Target, an arsenate reductase from an unclassified Xanthomonadales bacterium: MRANDQPPVEMFGLEHCDTCKKARKWLATAGIAVRFSDYRQQPIAGEQLKAWGTELGWEALVNRSGTTWRNLLPQRQHPGTAAEYVLLVRENPSLLRRPILLVDGKVTLGFSHGLYEKLFA

Starting design, a 66-residue minibinder: QQRLRALGGAALASPEARRAFLREELELAPDPEERRKLARILMRYYGFTREEIEEVIEEIDREFYQ

Here is the predicted structure of the unmutated complex.
């Protein structure tokens, strides 16, 4: 396999997130170049978040199991629309599951060695 | 106003940025029922007036609806 035949790889995440760091280290060790964007510093466009939420499901994209979610006002814990989810993510960037990996337009959430080995096999 | 600072920071500091934020959010909810739900959140937690929201909706509908 030649380096120039690798599909473009983009990653969205948070710079100091341990899982994002592990994913970036795995890609570097595998010789795979990645364009990384920290979405607290460069917010993801609302239409992009809506597209991912529609395609993947909001429960897959947004972490509702942690302290940040439990600390939302009760009225905000039952979003019924894409626009509401986008507001919650903008208000609380840590709610967005990460890393978000784009390879040739295909979206993968999270990181594990097995997951990335399968993706780049 | 304080909710806007807590949530938006510098991005919501100017009237132009505030209106752009409002429009972007309303464009995500083209369905009237979704717009009503979103409008309540925008008024209650972000301090937008009903008049501001209705004006932007009219602009979006004028540009989008053929």
């Amino acid at each position: 396999m030649r380096a120039n035949d690798q599909p473009p790889v983009e990653m969205f995440g948070l710079e100091h997130c341990d899982t994002c760091k592990k994913a970036r280290k795995w890609l570097a060790t595998a010789g795979i170049a990645v364009r990384f964007s920290d979405y607290r510093q460069q917010p993801i466009a609302g239409e992009q978040l809506k597209a991912w939420g529609t395609e993947l499901g909001w429960e897959a994209l947004v972490n509702r199991s942690g302290t940040t979610w439990r600390n939302l006002l009760p009225q905000r814990q039952h979003p019924g629309t894409a626009a509401e989810y986008v507001l919650l993510v903008r208000e609380n960037p840590s709610l967005l599951r990460r890393p978000i990996l784009l390879v040739d337009g295909k979206v993968t959430l999270g990181f594990s060695h097995g997951l990335y080995e399968k993706l780049f096999a | 106003q304080q909710r806007l600072r807590a949530l938006g920071g510098a991005a919501l500091a100017s009237p132009e940025a505030r209106r752009a934020f409002l429009r972007e959010e309303l464009e995500l909810a083209p369905d009237p029922e979704e717009r009503r739900k979103l409008a309540r959140i925008l008024m209650r937690y972000y301090g937008f007036t009903r008049e501001e929201i209705e004006e932007v909706i009219e602009e979006i509908d004028r540009e989008f609806y053929q």

The site was a mostly helical patch of the target, where nonpolar A83, V86 and L87 lay among charged E47, K50, R76, E84, R90 and E91. The binder initially met it mainly through helices 2 and 3. All structures and effects here were computed, not measured, with each effect reflecting how a model rated the predicted interface.

Each round added mutations to the parent sequence, the best design up to that point, and was compared with it.

## Round 1

G9Q with K37R was predicted to boost binding, and both entered the parent sequence. In binder helix 3, K37 had made no stable contact, whereas R37 formed a salt bridge with target E84. Position 9 in helix 1 stayed off the target, and binder Y46 stopped packing against target E91. Arginine's long reach and broad charged tip plausibly explained the gain, although it was not tested alone.

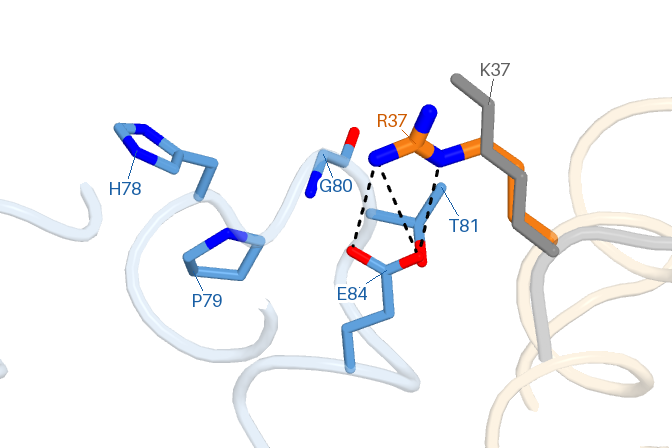
K37R near target H78, T81 and E84, with the old side chain in gray, the new one in orange and target residues in blue. Each close-up shows one of several predicted models, with close polar atoms joined by dashes; the text counts only contacts that most of the models share.

## Round 2

E25F gave much higher predicted affinity and was carried forward. In binder helix 2, E25 had touched target L87 and formed a salt bridge with R90. F25 gave up that bridge but packed against target V86, L87 and R90, while binder E24 gained a hydrogen bond to the target's G46 backbone. Covering nonpolar surface, including perhaps the hydrocarbon stem of R90, seemed worth more here than a charge pair.

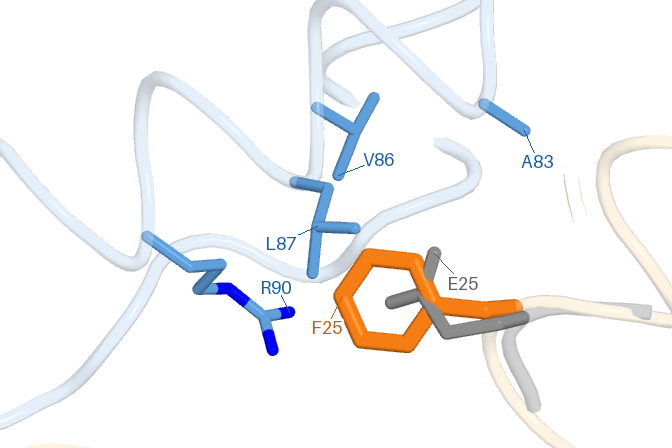
E25F beside target A83, V86, L87 and R90.

## Round 3

The variant with E27D, Y45M and Y46W was a poorer predicted binder and was dropped. In binder helix 3, Y45 had rested on target L73 and R76, but M45 reached only L73. W46 preserved the tyrosine's packing on target L87 and E91 and its hydrogen bond to E91, and position 27 still only grazed target E47. Losing R76 may have mattered, but packing in binder helix 1 also shifted.

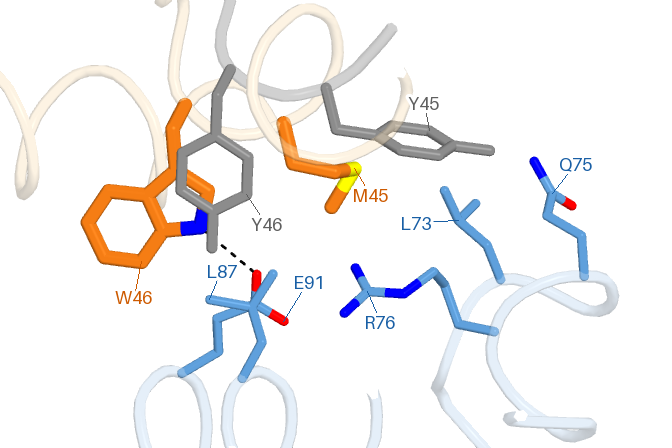
Y45M and Y46W near target L73, R76, L87 and E91.

## Round 4

Q1S, L7I and E54R left predicted affinity about level, and none was kept. In binder helix 1, L7 had packed on target R90 and E91, while I7 retained only R90, suggesting that its touch on E91 was dispensable. Binder positions 1 and 54 had no lasting contact before or after.

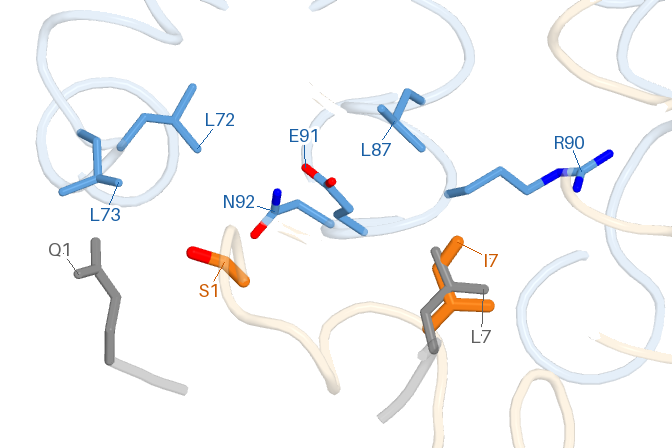
L7I and Q1S, with target L73, L87, R90 and E91.

## Round 5

L28E was computed to be strongly unfavorable and was discarded. L28, in binder helix 2, had nestled among target G46, E47, K50, A83 and V86, with its backbone hydrogen-bonded to K50. The variant could not be placed on the target with confidence. A carboxylate was probably costly in this partly nonpolar recess next to E47, despite the nearby lysine.

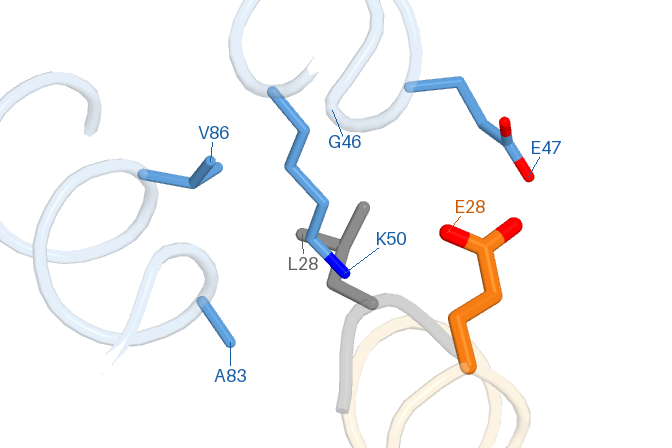
L28E among target G46, E47, K50, A83 and V86.

## Round 6

A6L, A10F and Y45D together made a better predicted binder, which became the parent sequence. Neither alanine in binder helix 1 had engaged the target, but L6 packed on target E91 and F10 on R90 and E91. D45 traded the tyrosine's packing on target L73 and R76 for a salt bridge with R76.

Binder Q9 now hydrogen-bonded to the backbone of target R90 and E91, and binder Q2 reached target L73. Binder L7 lost target R90, and binder E24 lost its bond to G46. Both the closer fit of helix 1 and the new charge pair could have contributed.

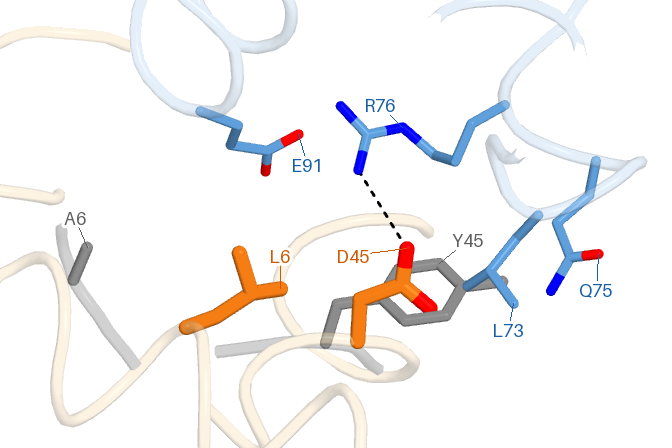
Y45D and A6L near target L73, Q75, R76 and E91.

## Round 7

With P30D, I41T and Y46T, predicted affinity was much lower, and the parent sequence stood. In a binder loop, D30 formed a salt bridge with target K50, which proline had only brushed. In helix 3, T41 kept isoleucine's contact with target R76 but lost E84. Y46 had packed on target L87 and hydrogen-bonded to E91, whereas the short T46 scarcely reached E91.

Binder F10 also left target R90 and E91, and Q9 lost its bond to R90. These losses apparently outweighed the new bridge and scattered gains elsewhere.

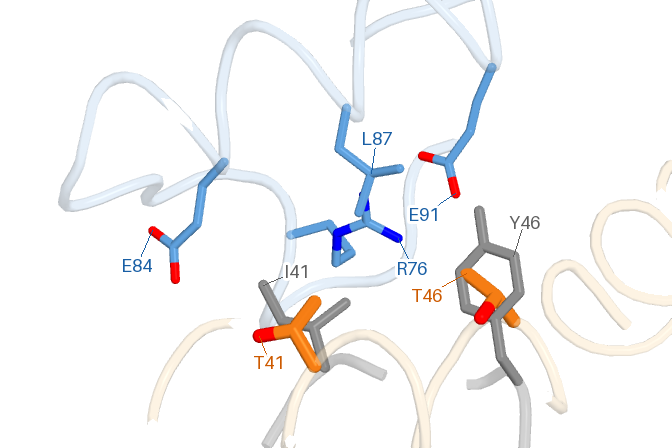
I41T and Y46T facing target R76, E84, L87 and E91.

## Round 8

E24W with R44Q was predicted to diminish binding sharply and was not retained. In binder helix 2, E24 had formed a salt bridge with target R90. In helix 3, R44 had packed on target Q75, close to the like charge of R76. No reliable complex emerged. Glutamine should have eased that repulsion, so the lost bridge and tryptophan's bulk were plausible, though unproven, causes.

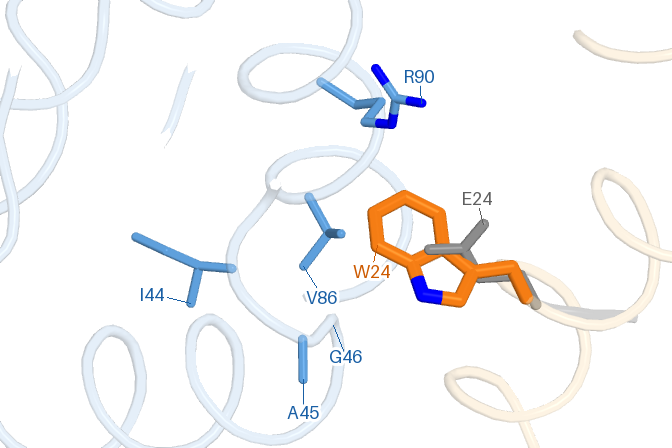
E24W near target G46, V86 and R90.

## Round 9

S14T and I41T were computed to be roughly neutral and were left out. Binder loop position 14 stayed clear of the target. T41 again held target R76 and lost E84, so that packing seemed expendable. This made I41T alone an unlikely explanation for round 7.

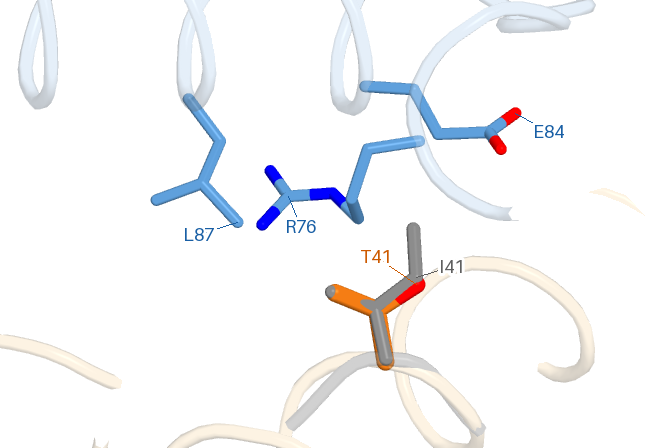
I41T beside target R76, E84 and L87.

## Round 10

Combining E24F and D31N lowered predicted affinity, so neither was kept. Binder F24 packed on target G46 and R90 in place of glutamate's salt bridge with R90. Loop position 31 made no stable contact in either form. The swap of glutamate for phenylalanine that suited neighboring position 25 appeared not to suit position 24.

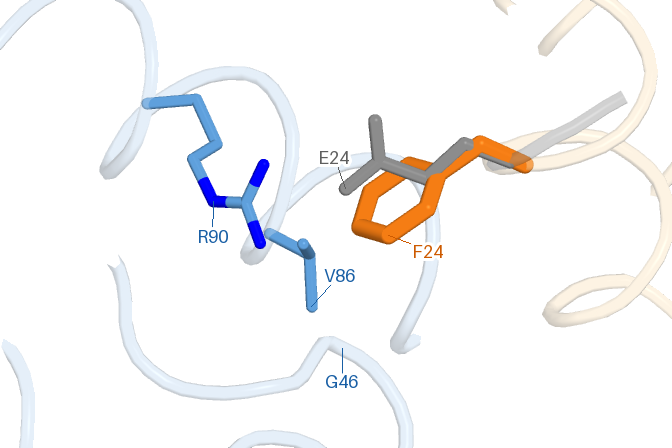
E24F against target G46, V86 and R90.

## Round 11

E33R with I41T made no appreciable difference to predicted binding, and the parent sequence was unchanged. Position 33 in binder helix 3 did not engage the target with either charge. T41 once more touched target R76 without E84, supporting the view that a smaller side chain was tolerated there.

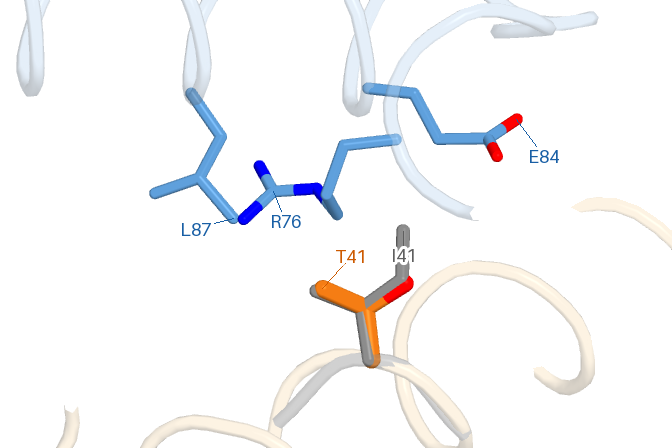
I41T with target R76, E84 and L87.

## Round 12

E24F, A29T and I41T produced a far poorer predicted binder, which was set aside. Binder F24 again replaced the bridge to target R90 with packing, loop residue T29 lost alanine's faint touch on target A83, and T41 lost target E84. Binder Q9 and F10 also let go of R90, although Y46 regained packing on target E91. The drop exceeded that of round 10, perhaps because small losses compounded.

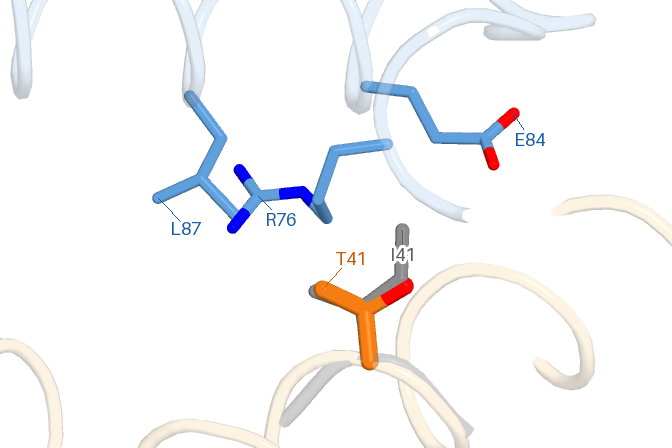
I41T near target R76, E84 and L87.

## Round 13

L28D was predicted to diminish binding and was not adopted. Binder D28 kept the backbone hydrogen bond to target K50, but lost leucine's packing and put a negative charge near target E47. Binder Q2, L38 and I41 also lost packing on target L73, A83 and E84, respectively. Both acids thus seemed ill-suited to this recess, though the contacts did not explain why aspartate cost less than glutamate.

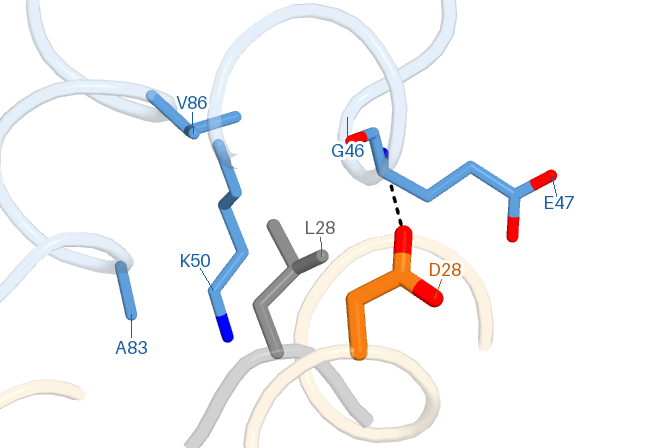
L28D among target G46, E47, K50, A83 and V86.

## Round 14

The set F10Y, L28K and R44Q was computed to be highly unfavorable and was dropped. In the parent sequence, binder F10 had covered target R90 and E91, L28 had filled its recess, and R44 had touched target Q75. The variant had no dependable bound structure. Rounds 5 and 13 cast suspicion on charging position 28, but R44Q had also been present in round 8, so the cause remained open.

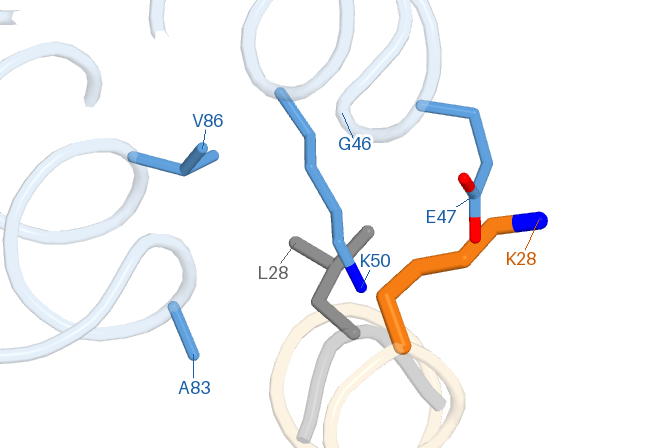
L28K laid onto the parent sequence's pose, near target G46, E47, K50, A83 and V86.

## Round 15

After F25V, P30F and E34Q, predicted affinity fell steeply, and the parent sequence was retained. Binder V25 reached only target L87, giving up phenylalanine's contacts with V86 and R90. F30 lost proline's marginal contact with target K50, while Q34 packed on target T81 as glutamate had. Binder Q2 and Q9 also lost contacts, despite some gains elsewhere. Given round 2, valine was probably too small, although replacing the loop proline could have contributed.

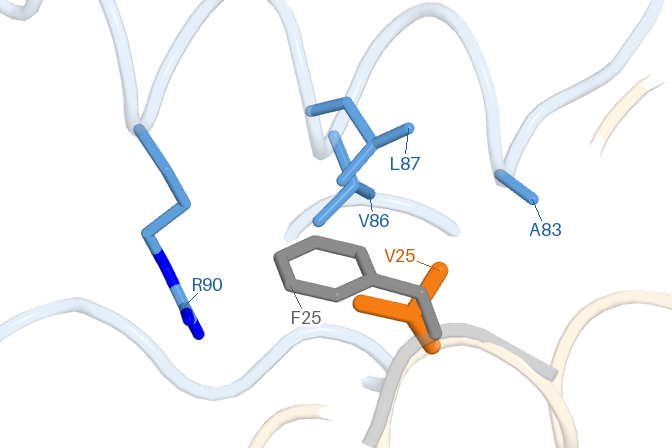
F25V beside target A83, V86, L87 and R90.

## Round 16

A29T and E54A left predicted binding essentially unchanged and were not carried forward. Binder T29 lost the slight contact with target A83, and position 54 in helix 4 remained off the interface. A29T by itself therefore seemed unlikely to account for round 12.

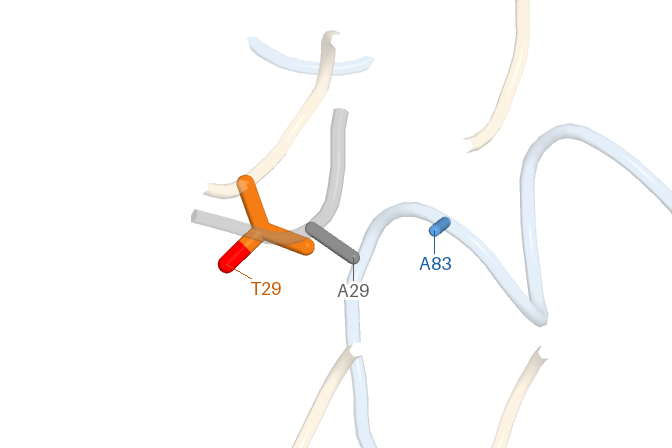
A29T near target A83.

## Round 17

F25V, I41Y and Y46K gave a much poorer predicted binder, and all were discarded. They replaced binder F25 over target V86, L87 and R90, I41 against target R76 and E84, and Y46 against target L87 and E91. The resulting placement was too uncertain to assign contacts. Removing both aromatic rings from L87 was a plausible cause, but crowding by Y41 could not be excluded.

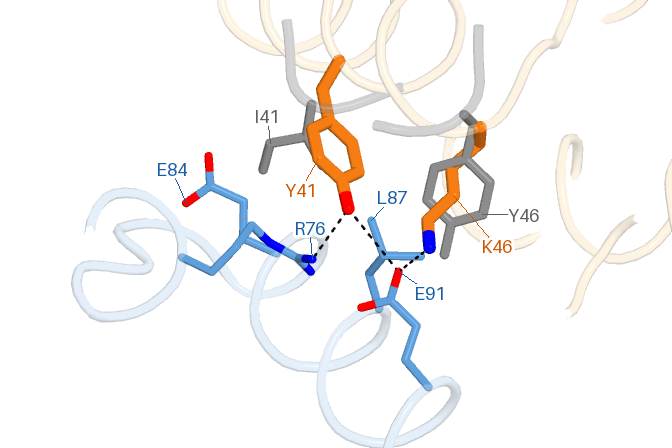
I41Y and Y46K near target R76, E84, L87 and E91.

## Round 18

E24F alone was computed to be unfavorable and was not kept. Binder F24 packed on target G46 and R90 without the salt bridge. Binder Q9 lost its hydrogen bonds to the backbone of target R90 and E91, and Q2 lost target L73. This isolated a cost at position 24 and suggested that the bridge also helped seat helix 1.

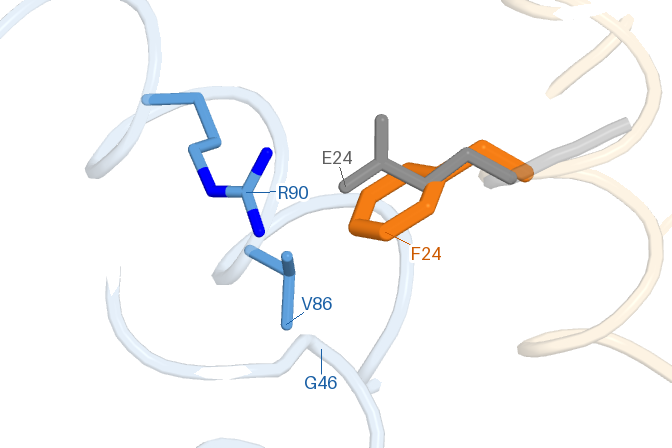
E24F near target G46, V86 and R90.

## The best design and the target's preferences

The best design came from round 6 and carried A6L, G9Q, A10F, E25F, K37R and Y45D. Its modelled interface was confident, and its predicted affinity was far higher than the starting design's.

Final sequence: QQRLRLLGQFALASPEARRAFLREFLELAPDPEERRRLARILMRDYGFTREEIEEVIEEIDREFYQ

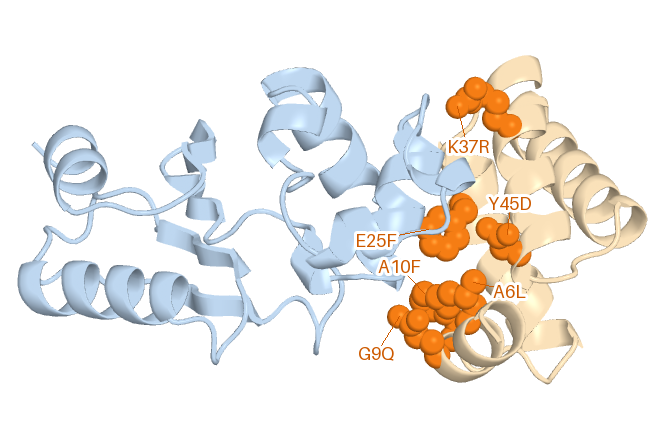
The final complex, with the target in pale blue, the binder in pale orange and side chains that differ from the start as orange spheres.

The predictions favored a nonpolar center with matched charges around it. The clearest evidence, from single mutations, supported binder F25 over target V86, L87 and R90, binder L28 in the recess bordered by target G46, E47, K50, A83 and V86, and acidic binder E24 paired with target R90.

Evidence from combined mutations favored arginine at binder position 37 for target E84, aspartate at 45 for target R76, and an aromatic hydrogen-bond donor at 46 for target L87 and E91. It also supported large nonpolar residues at 6 and 10, with glutamine at 9, around target R90 and E91. Binder position 41 tolerated threonine in otherwise mild variants, and changes at 1, 14, 33 and 54 appeared to matter little.

The predictions argued against acids at binder position 28 and an aromatic ring in place of E24. Less conclusively, they disfavored lysine at 28, a small side chain at 25 and loss of the ring at 46.